How does a helical protein grip a surface where greasy side chains, bare backbone and charged groups all lie close together? That is the problem posed by this site on a bacterial DUF4242 domain-containing protein. Covering nonpolar surface usually pays, but every polar group that loses its water needs a new partner.

The target sequence, which may be a single domain of the protein, is: MPKYIIEREIPGAGSLSQQDLQAISQKSCSILNSMGPRIQWLESYVTDDKVYCVYIAPDEATIRAHAEQGDFPANCVSQVRSVIDPTTAE

The starting design is a minibinder of 90 residues: MSRRERRILRKIIRNLRRFAKLAKRAERKAKKRGRLSPDEEWFLFITQIFYRLYSREIRKYRRSDPDVKEIRRLLRELRRSIRILKRYLN

All the structures and binding effects described here are computed, and none has been measured.

The binder's first helix runs past the target's Glu9 and Pro11 and the loop around its Phe72. The second lies against the target helix carrying Asp20, Ile24 and Lys27, and reaches the target loop at Gly12 and Leu16. Each mutant is built from, and compared with, the best design so far, which we'll call the incumbent. Replacements are always in the binder.

The first mutant puts glutamate in place of Lys11, a first-helix residue that rests against the target's Glu9. This charge reversal is worth a look, because it doesn't move predicted binding. Glu11 sits near the like charge of Glu9 but also touches the target's Pro11, so the added contact may offset the repulsion.

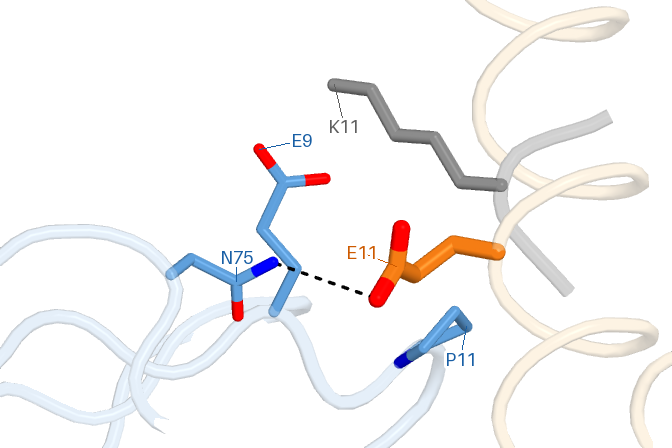
Glutamate in place of Lys11, with the old side chain in gray, the new one in orange, and the target's Glu9, Pro11 and Asn75 in blue. These views use one predicted model apiece and draw its polar contacts as dashes; only those that persist from model to model count as bonds in the text.

Next come leucine in place of Lys11, beside the target's Glu9, and histidine in place of Arg18, which leans from the first helix onto the target's Pro73. The prediction flags this pair as probably indistinguishable from the incumbent. Leu11 touches Glu9 and Pro11, while His18 keeps the Pro73 contact and hydrogen-bonds to the backbone of the target's Asp71. New contacts do not necessarily add up to a gain.

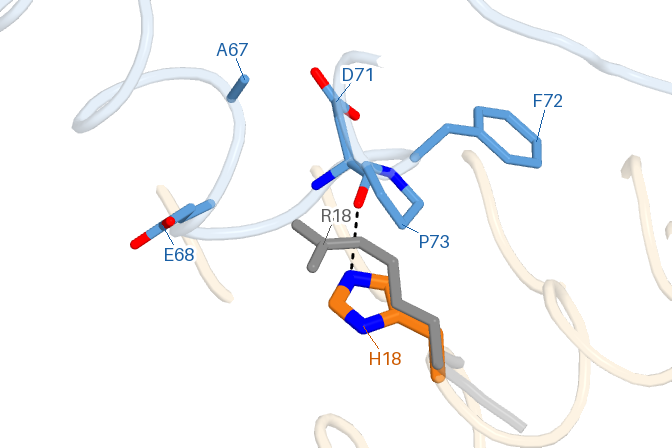
Histidine in place of Arg18, near the target's Glu68, Asp71, Phe72 and Pro73.

Farther along the first helix, histidine goes in place of Arg25, which only grazes the target's Glu68. With it in place, modelled binding is about the same as for the incumbent. His25 makes no lasting contact, which suggests that this position lies at the fringe of the site.

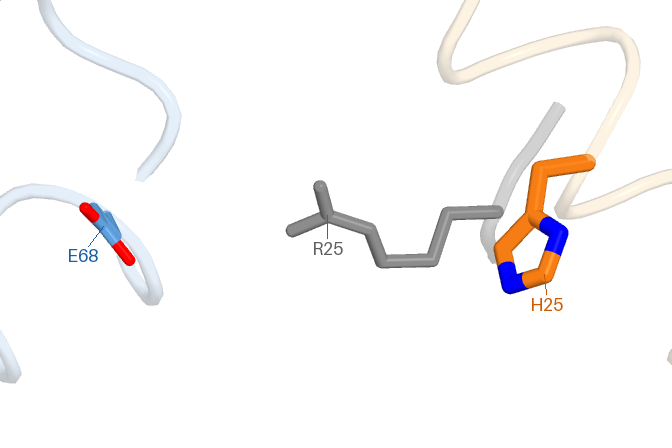
Histidine in place of Arg25, with the target's Glu68.

The next mutant has threonine in place of Lys11 and glutamine in place of Trp42. The lysine touches the target's Glu9. The tryptophan, on the second helix, spreads over the target's Lys27, Ser28, Ile31 and Gly70 and hydrogen-bonds to the Gly70 backbone. With both replacements in place, the binder is predicted to outperform the incumbent by a wide margin, and both are carried forward.

Thr11 hydrogen-bonds to Glu9 and nestles against Pro11, while Gln42 keeps just the Lys27 contact. Elsewhere, the binder's Ile8 reaches Pro11, and its Arg18 gains hydrogen bonds to the target backbone at Glu68 and Gly70. Removing a bulky ring may let the binder settle differently, but this mutant alone cannot divide the credit.

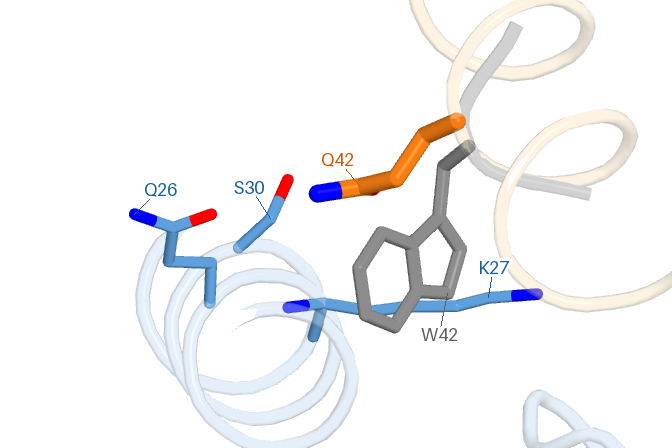
Glutamine in place of Trp42, with the old binder laid onto the new pose beside the target's Gln26, Lys27 and Ser30.

Now lysine goes back in place of Thr11, the residue bonded to the target's Glu9 and touching its Pro11. Carrying this reversion, the binder is greatly impaired in computed binding relative to the incumbent. Lys11 still touches Glu9, but the hydrogen bond and Pro11 contact disappear, as does the salt bridge from the binder's Arg14 to Glu9. So threonine matters, at least alongside Gln42, perhaps because a compact side chain fits here without disturbing its neighbors.

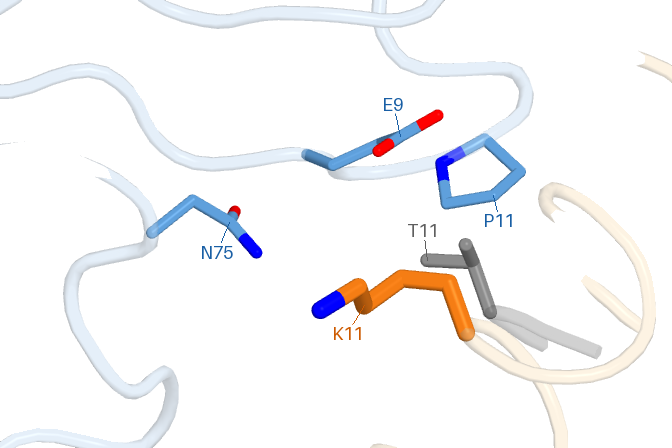
Lysine in place of Thr11, near the target's Glu9, Pro11 and Asn75.

On the second helix, histidine goes in place of Ile46 and leucine in place of Glu57. The isoleucine lies against the target's Ala23, Ile24 and Lys27, and the glutamate touches the target's Gly12, near the like charge of its Asp49. The pair deserves a look, because it is predicted to impair binding. His46 keeps Ile24 and hydrogen-bonds to the target's Asp71, Leu57 hardly reaches Gly12, and the binder's Thr11 loses its hydrogen bond. A polar ring may suit the nonpolar patch poorly, though either replacement could be responsible.

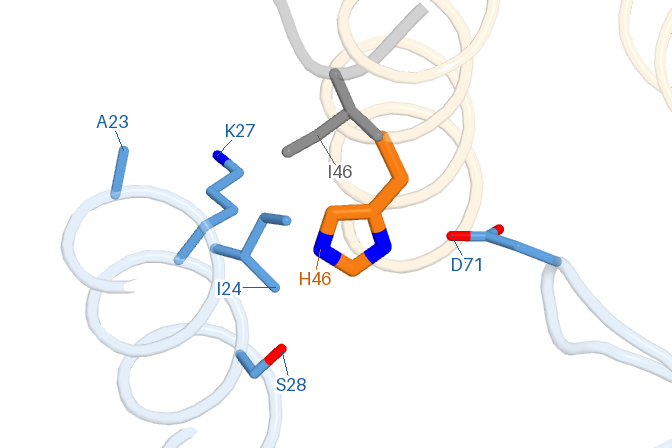
Histidine in place of Ile46, among the target's Ala23, Ile24, Lys27 and Asp71.

Another mutant combines tyrosine in place of Arg7, on the first helix, with histidine in place of Asp39, on the second. The old residues merely brush the target's Glu9 and Ser30, respectively. The prediction marks this one as probably looser than the incumbent. His39 finds no steady partner, and Tyr7 hydrogen-bonds to Glu9 while Thr11 stops doing so. Competition for that carboxylate is one possible cause, but both replacements also remove a charge.

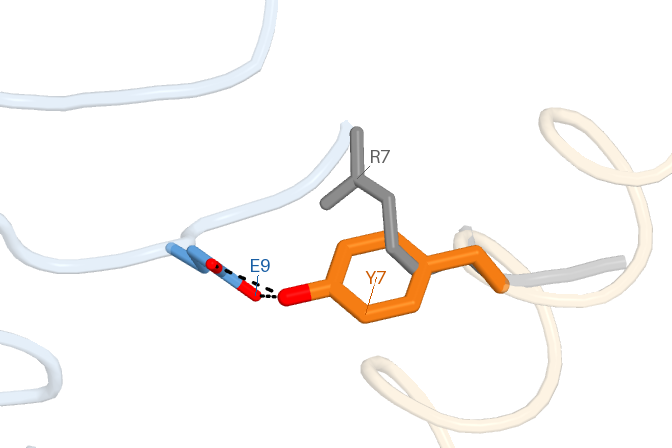
Tyrosine in place of Arg7, beside the target's Glu9.

Then come isoleucine in place of Thr11, the partner of the target's Glu9 and Pro11, and valine in place of Phe45, which touches the target's Ala23 from the second helix. With these in place, expected binding is about the same as for the incumbent, which stays. Val45 only skims Ala23, and Ile11 touches Glu9 and Pro11 without a hydrogen bond. Isoleucine and threonine both branch at the beta carbon, unlike lysine, glutamate and leucine, so shape may count for more here than the hydroxyl.

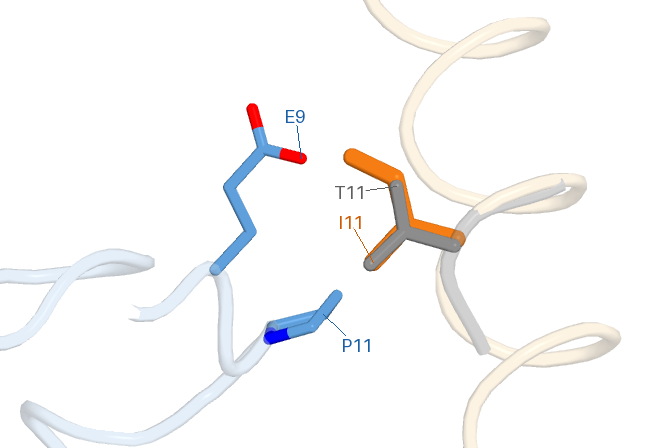
Isoleucine in place of Thr11, against the target's Glu9 and Pro11.

The next pair is threonine in place of Gln42 and aspartate in place of Ile46. Both old residues touch the target's Lys27, and the isoleucine also covers its Ala23 and Ile24. With this pair in place, the modelled binder badly underperforms the incumbent. Both newcomers still reach Lys27, but Asp46 gives up Ala23 and Ile24 and brings a negative charge close to the target's Asp71. Lost nonpolar contact plus repulsion is a plausible explanation, although Thr42 may contribute.

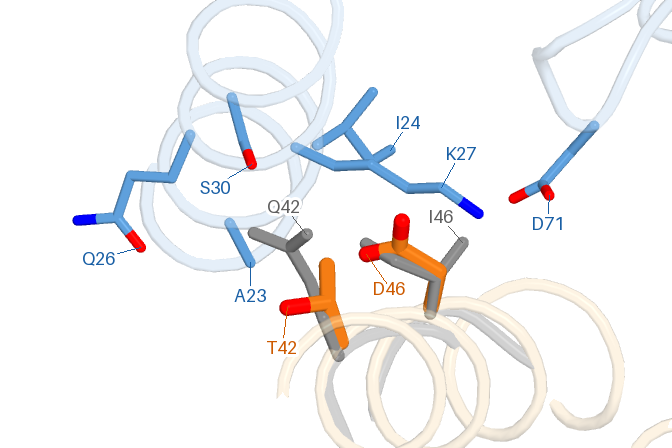
Aspartate in place of Ile46 and threonine in place of Gln42, near the target's Ala23, Ile24, Lys27 and Asp71.

Back on the first helix, tyrosine goes in place of Arg18, which hydrogen-bonds to the target backbone at Glu68, Gly70 and Asp71. Carrying it, the binder has poorer predicted binding than the incumbent. Tyr18 lies against the target's Asp71 and Pro73 but makes none of those bonds. Arginine can donate to several backbone carbonyls at once, which probably suits this loop in the present pose.

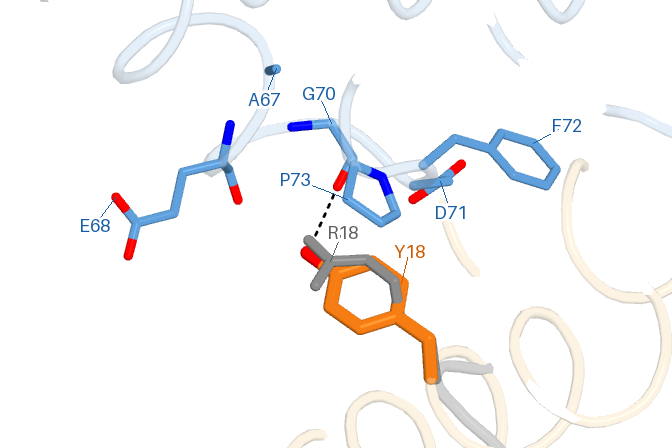
Tyrosine in place of Arg18, by the target's Glu68, Gly70, Asp71 and Pro73.

Tyrosine in place of Gln42 changes a second-helix neighbor of the target's Lys27. It merits attention, because it weakens computed binding. Tyr42 keeps Lys27 and adds the target's Ser30, so the contacts don't explain the loss. Together with the earlier tryptophan, it hints that a large aromatic ring is unhelpful here.

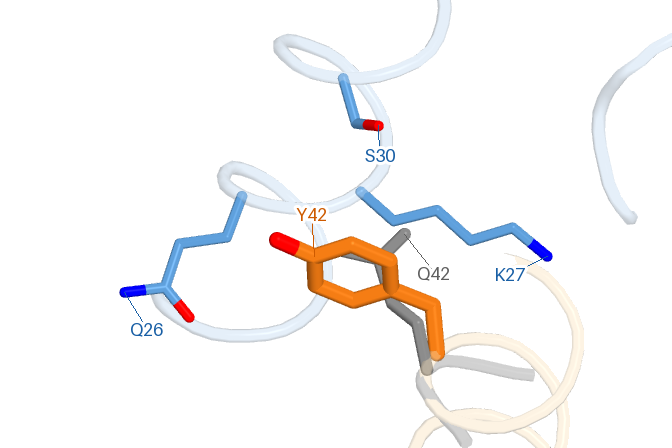
Tyrosine in place of Gln42, with the target's Gln26, Lys27 and Ser30.

Two turns along, arginine goes in place of Ile49, which rests on the target's Asp20. This mutant is flagged in the prediction as probably looser than the incumbent. Arg49 does form a salt bridge with Asp20, but the binder's Phe50 loses the target's Ile24, and its Glu57 loses Gly12. The new ion pair may not repay the disturbed packing.

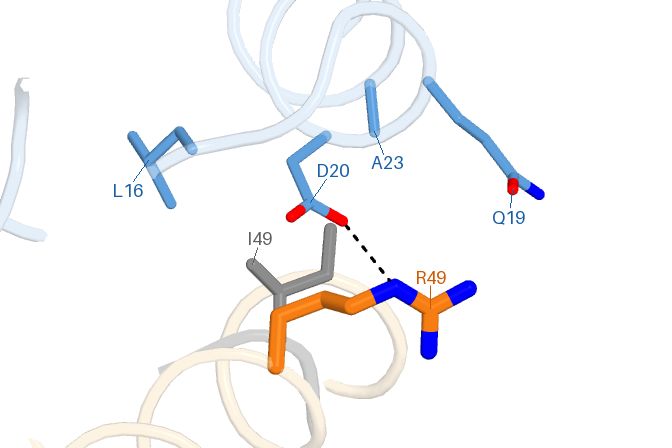
Arginine in place of Ile49, near the target's Leu16, Gln19, Asp20 and Ala23.

Another turn on, phenylalanine goes in place of Leu53, which fits against the target's Gly12 and Leu16. With the ring in place, predicted binding is far weaker than for the incumbent. Phe53 touches Gly12 and the target's Ser15 but misses Leu16, and the binder's Glu57 again leaves Gly12. A broad, flat side chain apparently cannot sit where the branched one does.

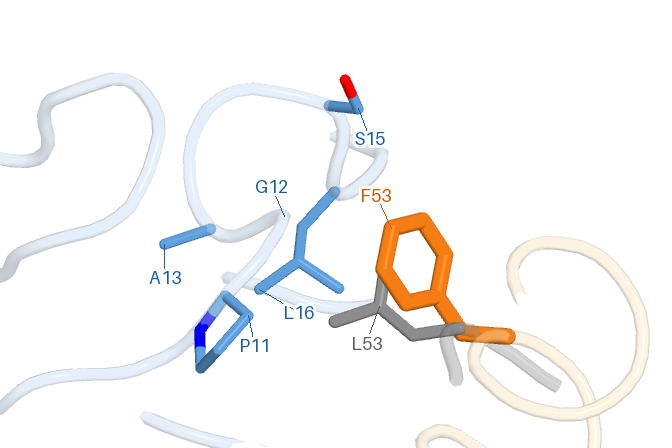
Phenylalanine in place of Leu53, by the target's Gly12, Ser15 and Leu16.

Alanine in place of Leu53 shrinks that same partner of the target's Gly12 and Leu16. With this replacement, the binder is expected to fall far short of the incumbent. Ala53 has no stable contact with the target. Since larger and smaller side chains both fare badly, the position seems to need a close match in size and shape.

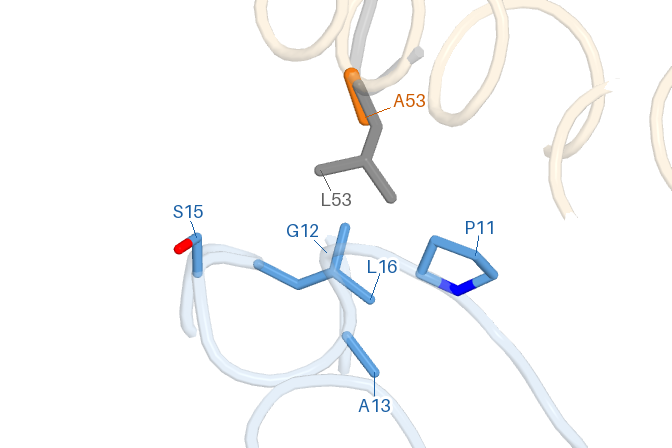
Alanine in place of Leu53, with the target's Pro11, Gly12, Ser15 and Leu16.

On the first helix, lysine goes in place of Phe19, whose ring lies against the target's Asp71 and Phe72. Carrying lysine, the binder is improved in predicted binding and becomes the incumbent. Lys19 forms a salt bridge with Asp71. The binder's Arg18 trades its backbone bonds at Gly70 and Asp71 for salt bridges with the target's Glu68 and Asp71, and its Leu22 now touches Asp71 too. Positive charge probably complements this acidic stretch better than the ring does.

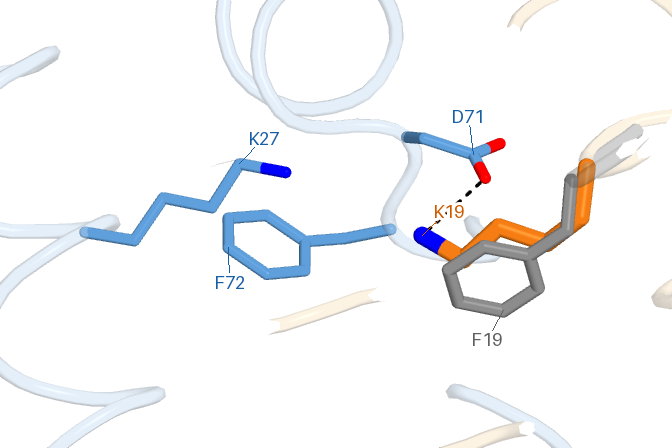
Lysine in place of Phe19, near the target's Lys27, Asp71 and Phe72.

Next is asparagine in place of Phe43, a second-helix residue with no steady target contact in the incumbent. It is worth a look, because it improves modelled binding, and it is carried forward. Asn43 hydrogen-bonds to the target's Lys27, although the binder's Arg18 loses its backbone bond to Glu68. The likely benefit is that an idle ring gives way to a small amide able to accept a bond from lysine.

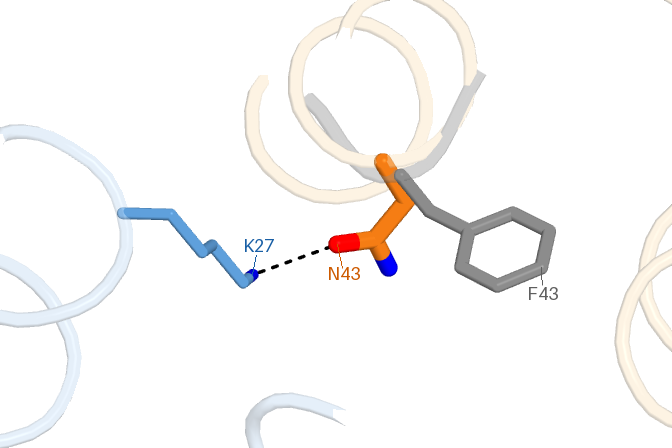
Asparagine in place of Phe43, beside the target's Lys27.

Histidine then goes in place of both Ile49, which touches the target's Asp20, and Leu53, which touches its Gly12 and Leu16. The prediction flags the pair as probably much looser than the incumbent. His49 hydrogen-bonds to Asp20, and His53 keeps leucine's partners while bonding to the target's Pro11 backbone. However, the binder's Thr11 loses its bond to Glu9, its Lys19 sits less snugly on Asp71, and its Phe50 leaves the target's Ile10. Burying polar rings may cost more than their bonds return, though the blame cannot be split.

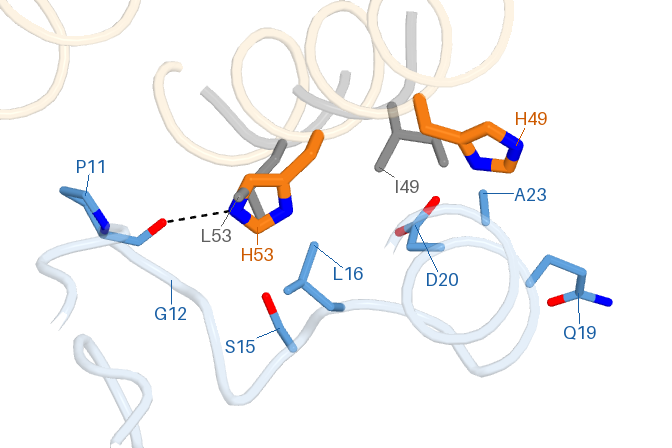
Histidines in place of Leu53 and Ile49, among the target's Pro11, Gly12, Leu16 and Asp20.

Threonine in place of Glu57 alters a second-helix residue that touches the target's Pro11 and Gly12 and lies near its Asp49. With threonine in place, computed binding is about the same as for the incumbent, so glutamate stays. Thr57 keeps only Pro11, and relief from charge repulsion may be cancelled by the lost contact.

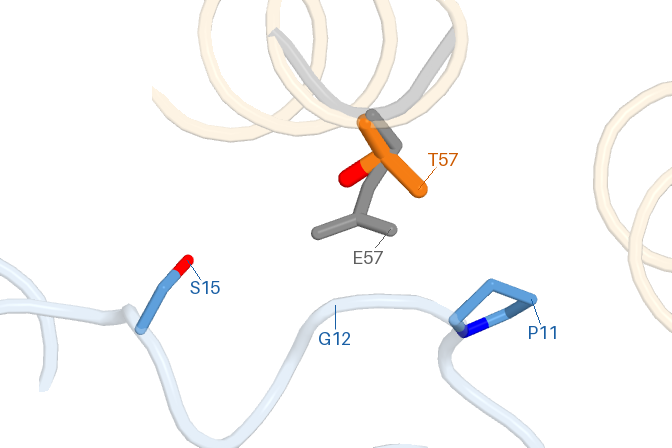
Threonine in place of Glu57, by the target's Pro11, Gly12 and Ser15.

The best design overall carries threonine in place of Lys11, lysine in place of Phe19, glutamine in place of Trp42 and asparagine in place of Phe43. It is predicted to bind far better than the start, and its interface is modelled with confidence.

Its sequence is: MSRRERRILRTIIRNLRRKAKLAKRAERKAKKRGRLSPDEEQNLFITQIFYRLYSREIRKYRRSDPDVKEIRRLLRELRRSIRILKRYLN

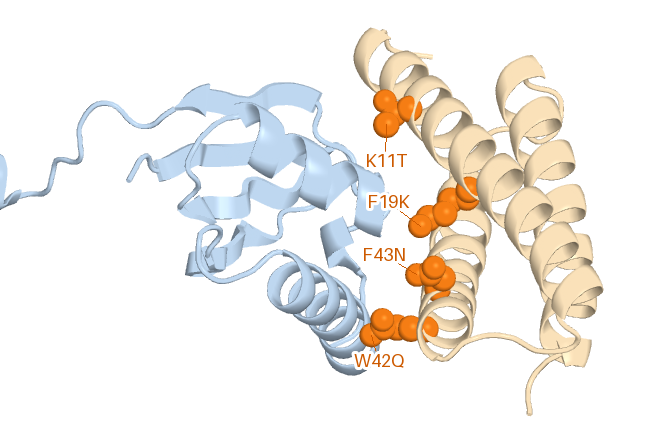
The whole final complex, with the target in pale blue, the binder in pale orange, and the side chains that differ from the start as orange spheres.

So what does this target want? On the binder's first helix, the predictions favor a compact, beta-branched residue at position 11, against the target's Glu9 and Pro11, with arginines at 7 and 14 pairing with Glu9 in the final model. They also favor positive side chains at 18 and 19, facing the target's Glu68 and Asp71. On the second helix, they favor modest amides at 42 and 43 around the target's Lys27, and aliphatic side chains farther along: leucine at 53 against the target's Gly12 and Leu16, isoleucine at 49 and, on the evidence of paired replacements only, isoleucine at 46 over the target's Ala23 and Ile24.

The predictions argue against lysine at binder position 11, large aromatic rings at 18, 19, 42 and 43, and a bulkier or much smaller residue at 53. They also discourage polar or charged residues along the stripe formed by 46, 49 and 53, even where these offer a new hydrogen bond or salt bridge.